A tyrosine on one helix of the target, a DUF881 domain-containing protein from Bacillus, lies where two helices of a 77-residue minibinder come to meet it. Every effect on binding described here, like every structure, is predicted by computation rather than measured.

Target sequence: MIEKQNQIQAIEEELAKEEQEQIYYNLVEEVEKYRMVVGEIGVKGPGVVVTLEDASYVPSGQDVNNYLVHESHLFKVINELYVSGAQAVSVNGKRLQSNSFIYCNGPVVVVDGAPFPAPFVISAIGDPDVLVPALNMNGGITDQLIQDNIVVKIENKAQIEMDPLINAK

Starting binder: SSREELLREFKRLVRRALRLIEEGEFTPERRRRFRRDARFYLRELSGGDPKIERIIQKIILAIEVLAAERNLNLEVV

Predicted complex (target, then binder):
């Protein structure tokens, strides 16, 4: 009797969780209706390349996951780049689009269905005189990454080229 | 509940950003404010649940890409 009641309660909890998740998926669908068809052209311009690497050493007895690059680290860099005027961004050669999906799968990060281990190379087309200082602000993204044991390298580039999104298929 | 209110607030934030993007009024200051507010809702709504975190991150990324695409003035290859 008690085990049957526990089973019913567990089923009800799972259904409630699934309903909550569906609300977010409905919002994703609403946002995707605003998608523009701009990825059919290749683009080029000045910009920056940000390379993120896992920590070079993990102390004995520590949780390895606290020494790896996760999708949150990528999102923070990508967010700063866009807010600071980046017009196009790619991760390991994958140019981001409005339906892009980035998540961790163990030590790899999956970018639009393609798994990548570290290092993660984030390229952004935009004004390096704005982008580089934004990344390097005191207490900003670079400091946060270093505090999270992530190796970060920032390179100013005179020219970055990104292929059309349709060719990425 | 306070979670339900936070979710309504996040939906309003997203819809407002979409409207501003469509109207050409998603200025650099408004994009920075969106980032600040979106990070708050990401933390509060996800509550450590990686599925919810990933979905909210996807929504935030979509807004940022849409904003960039509306202001695209790059050289064509």
């Amino acid at each position: 009797m008690i085990e049957k009641q526990n089973q019913i309660q567990a089923i009800e909890e799972e259904l409630a969780k699934e309903e909550q998740e569906q609300i977010y998926y409905n919002l994703v669908e609403e946002v995707e209706k605003y998608r523009m068809v701009v990825g059919e052209i290749g683009v080029k311009g000045p910009g920056v390349v940000v390379t993120l690497e896992d920590a070079s050493y993990v102390p004995s007895g520590q949780d390895v996951n606290n020494y790896l690059v996760h999708e949150s680290h990528l999102f923070k860099v990508i967010n700063e780049l866009y807010v600071s005027g980046a017009q196009a961004v790619s991760v390991n050669g994958k140019r981001l689009q409005s339906n892009s999906f980035i998540y961790c799968n163990g030590p790899v990060v999956v970018v639009d269905g393609a798994p990548f281990p570290a290092p993660f190379v984030i390229s952004a087309i935009g004004d390096p005189d704005v982008l580089v200082p934004a990344l390097n602000m005191n207490g900003g993204i670079t400091d946060q990454l270093i505090q999270d044991n992530i190796v970060v390298k920032i390179e100013n580039k005179a020219q970055i080229e990104m292929d059309p999104l349709i060719n990425a298929k | 509940s306070s979670r339900e209110e936070l979710l309504r607030e996040f939906k309003r934030l997203v819809r407002r950003a979409l409207r501003l993007i469509e109207e050409g009024e998603f200025t650099p200051e408004r994009r920075r404010r969106f980032r600040r507010d979106a990070r708050f809702y990401l933390r509060e709504l996800s509550g450590g649940d990686p599925k919810i975190e990933r979905i909210i991150q996807k929504i935030i990324l979509a807004i940022e890409v849409l904003a960039a695409e509306r202001n695209l003035n790059l050289e064509v290859v």

That tyrosine is the target's Y82, touched by binder helices 2 and 3. Helix 3 also runs past the target's V28, F75 and F101, while helix 1 covers the target's L27, V31 and Y34. The binder's tail pairs, backbone to backbone, with the target's G42 and K44. Each trial mutates the binder and is compared with the baseline, the best design up to that point.

The first trial, Q57L in helix 3, is computed to be highly unfavorable. The glutamine rests against the target's F75, and with leucine the binder has no reliable placement. Leucine would seem a natural partner for an aromatic ring, so the contacts leave this unexplained.

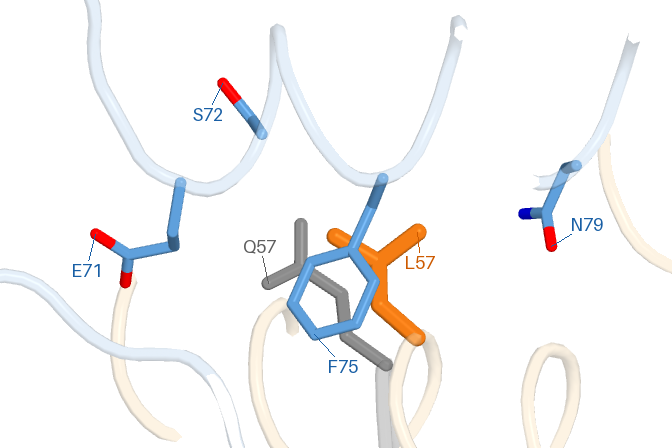
Q57L beside the target's S72, F75 and N79, with the old side chain gray, the new one orange and target residues blue. Each close-up shows one of several predicted models, with close polar atoms joined by dashes; the text goes by what most predictions agree on, which may be fewer bonds.

With K58R+R70N, both in helix 3, predicted binding is weaker. Arginine at 58 keeps the lysine's packing on the target's V28 and F101 and its salt bridge to E32, but loses the hydrogen bond to the backbone of N99. Position 70 only grazes the target's M36 either way. The lost bond may matter, though the two mutations cannot be separated.

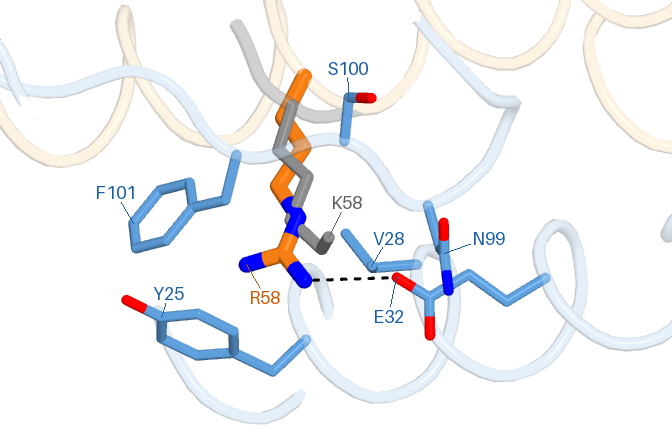
K58R with the target's V28, E32, N99 and F101.

K58N alone is computed to be favorable. Asparagine gives up the target's V28, E32 and N99, keeps F101, and gains packing on F75 and a hydrogen bond to the backbone of I102. Binder V65 also reaches the target's L96. A short, neutral amide bonded to the backbone seems to suit this spot better than a flexible chain ending in a salt bridge. K58N enters the baseline.

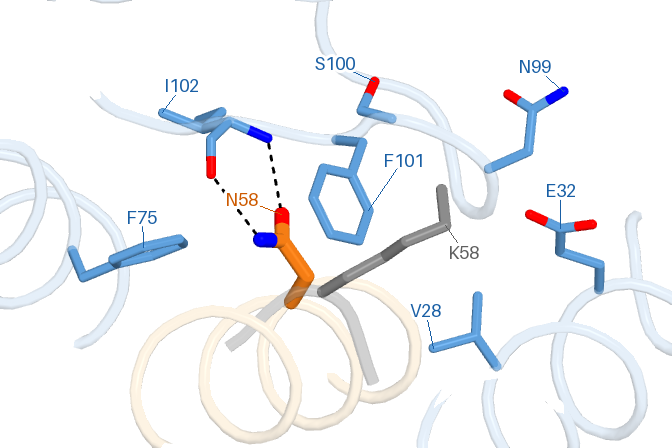
K58N among the target's E32, F75, F101 and I102.

L61I+A68P makes predicted binding much weaker, and no dependable complex emerges. In the baseline, L61 lies on the target's F75 and I102, and A68 on Y82 and Q87. Either mutation could disturb helix 3: isoleucine branches close to the backbone, and proline lacks the amide hydrogen that helical bonding needs.

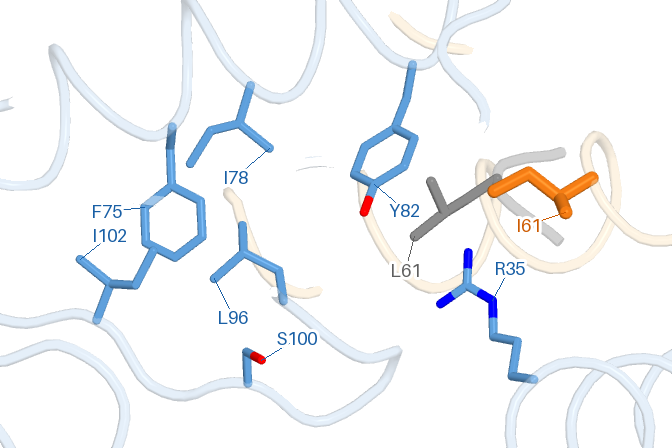
L61I near the target's F75, I78 and I102.

K11M, in helix 1, is computed to be unfavorable. Lysine and methionine both just brush the target's I23 and L27, so the contacts offer no explanation. The more hydrophobic side chain finds no extra packing here.

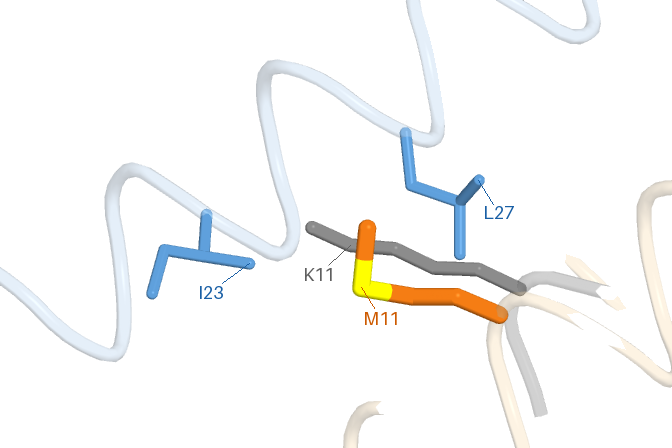
K11M alongside the target's I23 and L27.

Under I52V+N58K, predicted binding is weaker. The smaller valine, early in helix 3, keeps the target's Y24 but loses E21. Lysine at 58 recovers the salt bridge to the target's E32 and gives up F75 and the bond to I102, while binder L61 and V65 slip off the target's I102 and L96. New hydrogen bonds elsewhere do not compensate. This agrees with the earlier preference for asparagine, although the valine may share the cost.

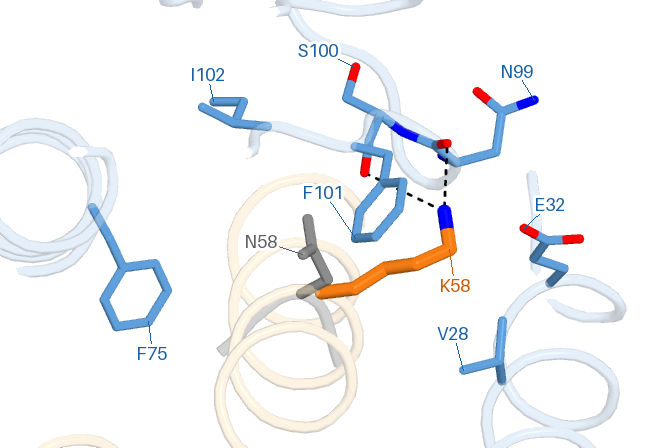
N58K with the target's E32, F75, N99 and I102.

The pair N58R+L72R is computed to be very unfavorable. It replaces the asparagine bonded to the target's I102 and, in the tail, a leucine lying on the target's Q87. The variant has no trustworthy pose, so its contacts cannot be read, and this trial alone cannot assign the loss to either arginine.

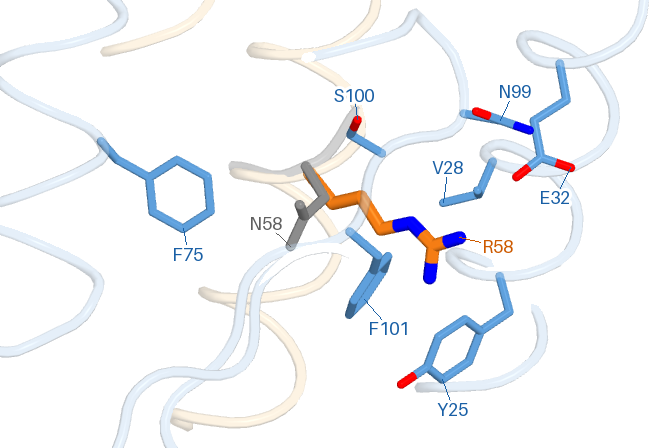
N58R, laid onto the earlier design's pose, near the target's E32, F75 and F101.

For E64F, in helix 3, predicted binding is much stronger. The glutamate touches the target's N79 and Y82; phenylalanine keeps both and extends to V83. A broad nonpolar ring probably covers this tyrosine and valine well, without the cost of taking a charge out of water. Binder R70 also gains a hydrogen bond to the backbone of the target's Y34. E64F joins K58N in the baseline.

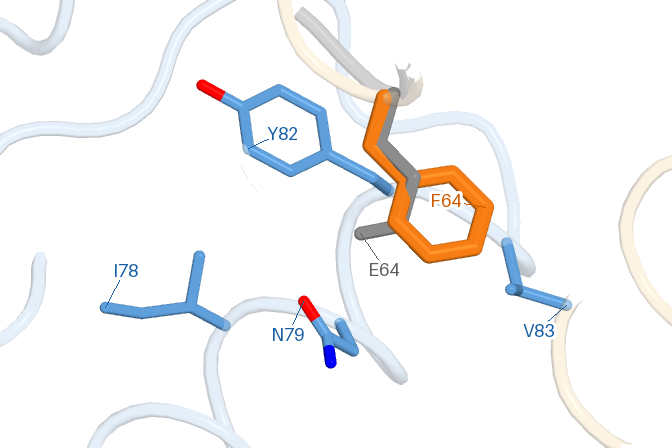
E64F against the target's N79, Y82 and V83.

L18H+N71Y is computed to be strongly unfavorable. In helix 1, L18 spans the target's V31 and Y34, whereas the more polar histidine touches only Y34. Other contacts along that helix shift, with binder V14 leaving the target's L27. Position 71 keeps its backbone hydrogen bond to the target's Q87. Disrupted helix 1 packing is a plausible cause, though the tyrosine may contribute.

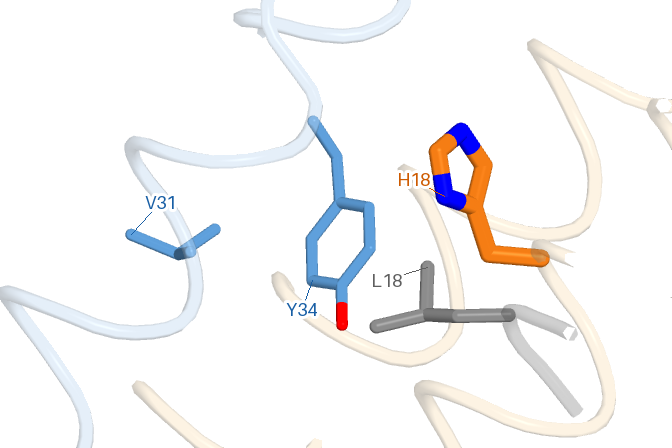
L18H next to the target's V31 and Y34.

R70E, near the end of helix 3, leaves predicted binding essentially unchanged. Glutamate still touches the target's M36 but drops the hydrogen bond to the backbone of Y34, while binder L66 picks up the target's R35. Neither the bond nor the positive charge appears essential. The baseline keeps R70.

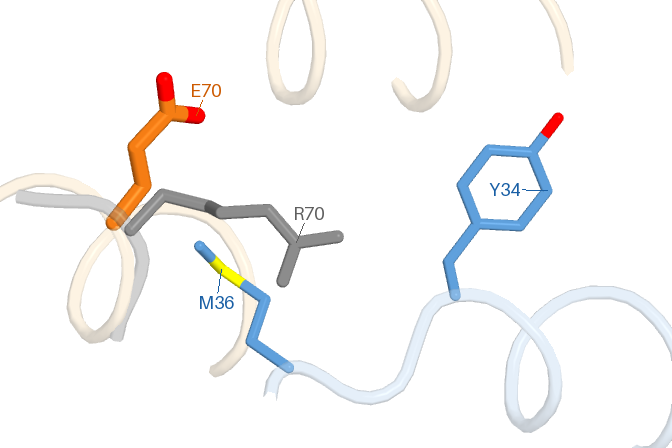
R70E beside the target's Y34 and M36.

Q57S+I59T, both in helix 3, is computed to be about neutral. Serine maintains the contact with the target's F75, and threonine holds L27 while letting go of V28. Since leucine at 57 fares so poorly, that position may prefer a polar side chain, with length mattering less. Neither mutation is carried forward.

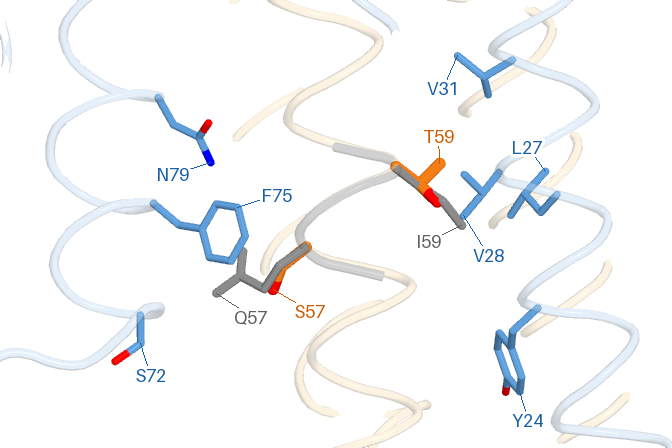
Q57S and I59T with the target's L27, V28 and F75.

Predicted binding is weaker with E22F, in helix 1. Both side chains lie against the target's Y34, so the ring adds no new partner, and binder R70 loses its bond to that tyrosine's backbone. As R70E sheds the same bond harmlessly, the contacts give no clear cause. An aromatic neighbor alone does not guarantee that phenylalanine will help.

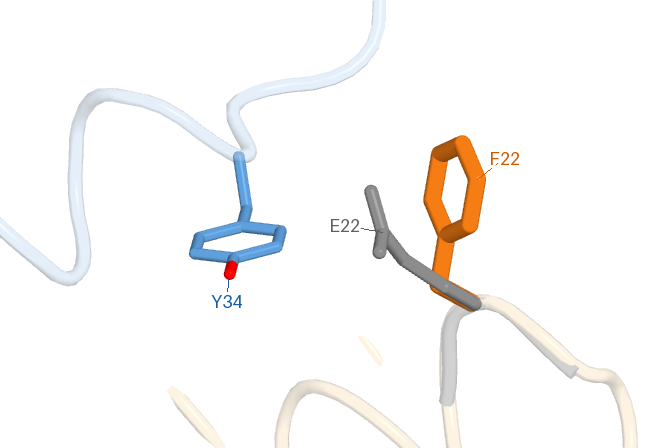
E22F against the target's Y34.

R31E, in helix 2, is computed to be unfavorable. Arginine packs on the target's V83 and donates a hydrogen bond to its backbone. Glutamate keeps the packing but cannot donate to a carbonyl oxygen, which likely explains the loss.

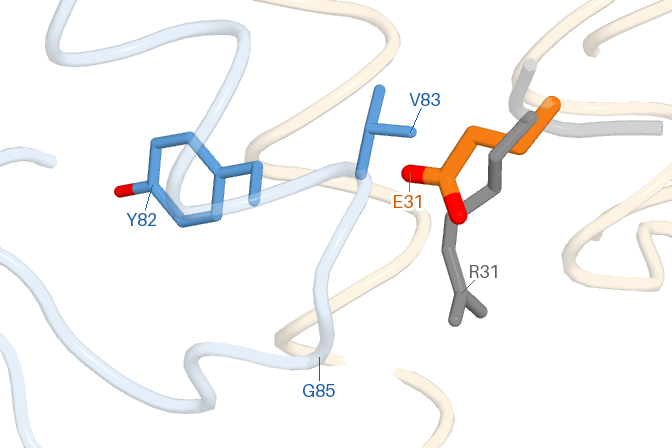
R31E near the target's Y82, V83 and G85.

With R3Y+A62L, predicted binding is far weaker. In helix 1, tyrosine turns a glancing contact into hydrogen bonds with the target's Q20 and Y24. In helix 3, alanine scarcely meets the target's V31 and S98, while leucine presses on both and on N99. Binder E22 comes away from the target's Y34. The leucine may be wedging the partners apart, though it is not tested alone; added contacts need not mean a better fit.

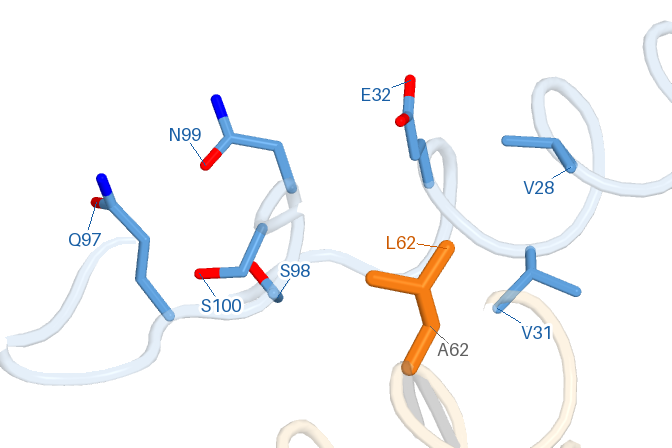
A62L among the target's V31, S98 and N99.

E69F, in helix 3, is computed to be sharply unfavorable. The glutamate lies on the target's V38, and with phenylalanine the binder cannot be placed with confidence. A rigid ring may fit poorly beside the largely polar target loop from R95 to S98, but no new contacts are available to confirm this.

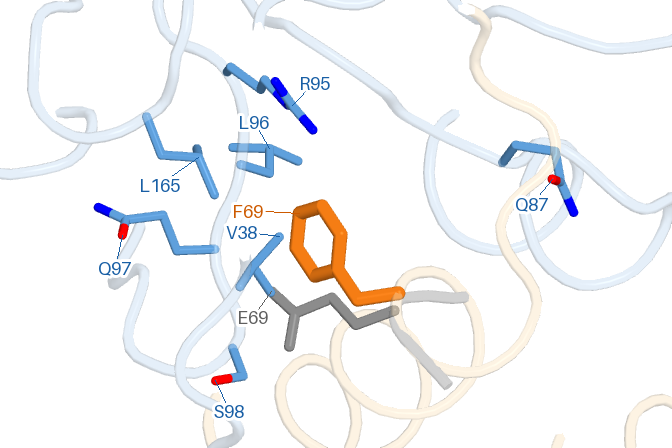
E69F, laid onto the earlier design's pose, near the target's V38, R95 and S98.

R15H+F64V gives much weaker predicted binding. In helix 1, histidine replaces the arginine's packing and salt bridge on the target's E30 with a hydrogen bond. Valine at 64 touches the target's Y82 but misses N79 and V83. Both losses may count, and the second fits the idea that position 64 needs reach as well as hydrophobicity.

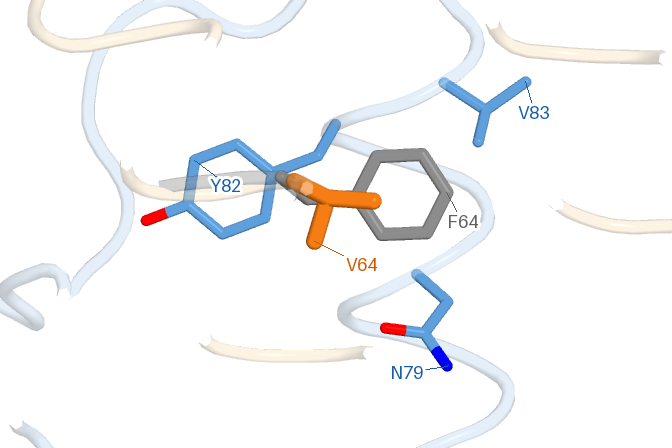
F64V with the target's N79, Y82 and V83.

L61T+V65A, which shrinks two side chains in helix 3, is computed to be unfavorable. Threonine keeps the target's F75 and forms a hydrogen bond to N79, but loses I102. Alanine keeps the target's Y82 and S98, but loses L96 and Q97. New polar contacts, including bonds from binder E69 to the target's S98, apparently cannot replace that packing.

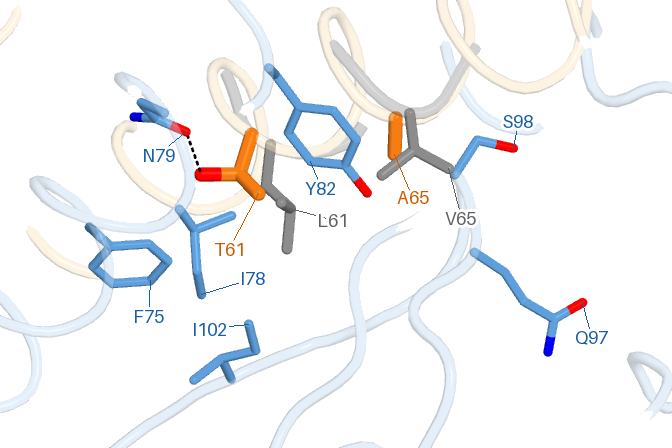
L61T and V65A among the target's F75, N79, Y82, Q97 and I102.

With R35L+L72R, predicted binding is stronger. In helix 2, leucine trades the arginine's salt bridge to the target's E80 for packing on N79 and keeps V83, while binder R32 takes up a salt bridge to E80. In the tail, R72 leaves the target's Q87 and sits near the like charge of R95. The leucine is the likelier source of the gain, since it adds nonpolar cover to the patch F64 occupies, but neither mutation is isolated. Both are carried forward.

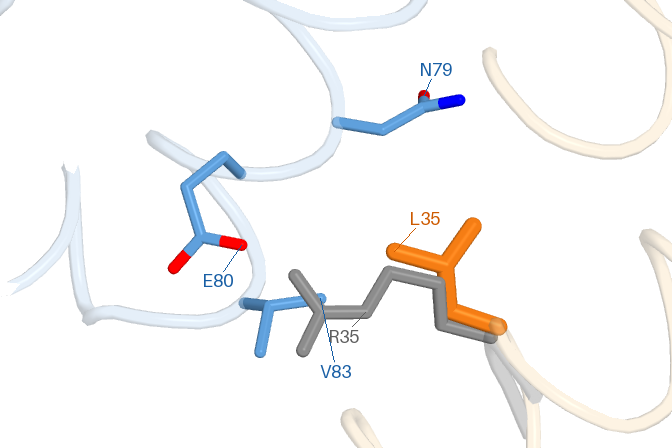
R35L beside the target's N79, E80 and V83.

This last baseline is the best design overall. It carries R35L+K58N+E64F+L72R, its interface is modelled with confidence, and its predicted binding is much stronger than that of the starting binder.

Final binder: SSREELLREFKRLVRRALRLIEEGEFTPERRRRFLRDARFYLRELSGGDPKIERIIQNIILAIFVLAAERNRNLEVV

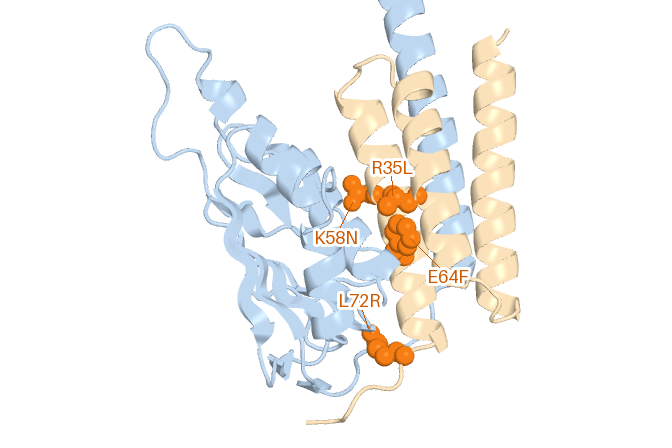
The final complex, with the target pale blue, the binder pale orange and the side chains that differ from the start as orange spheres.

The predictions favor nonpolar cover over the target's N79, Y82 and V83, above all a large aromatic at binder position 64, probably helped by leucine at 35. Around that patch, they favor a hydrogen-bond donor at 31 for the target's backbone, and the best design keeps R32 facing the target's E80. At 58 they favor a short amide that bonds to the backbone of the target's I102, rather than a long, positive side chain.

Evidence from paired mutations, which is less certain, supports keeping L18, L61 and V65 for hydrophobic packing, R15 for the target's E30, and alanine at 62 and 68. Position 57 appears to suit a polar residue, and 70 tolerates either charge. The tail's backbone pairing with the target's G42 and K44 persists in the final design, though no trial mutates those binder residues.

The predictions discourage proline in helix 3, extra bulk at 62, and shrinking the side chains that carry the packing. They also discourage hydrophobic replacements for the polar residues at 11, 22, 57 and 69: on this target, added nonpolar surface is predicted to help only where it reaches the patch around Y82.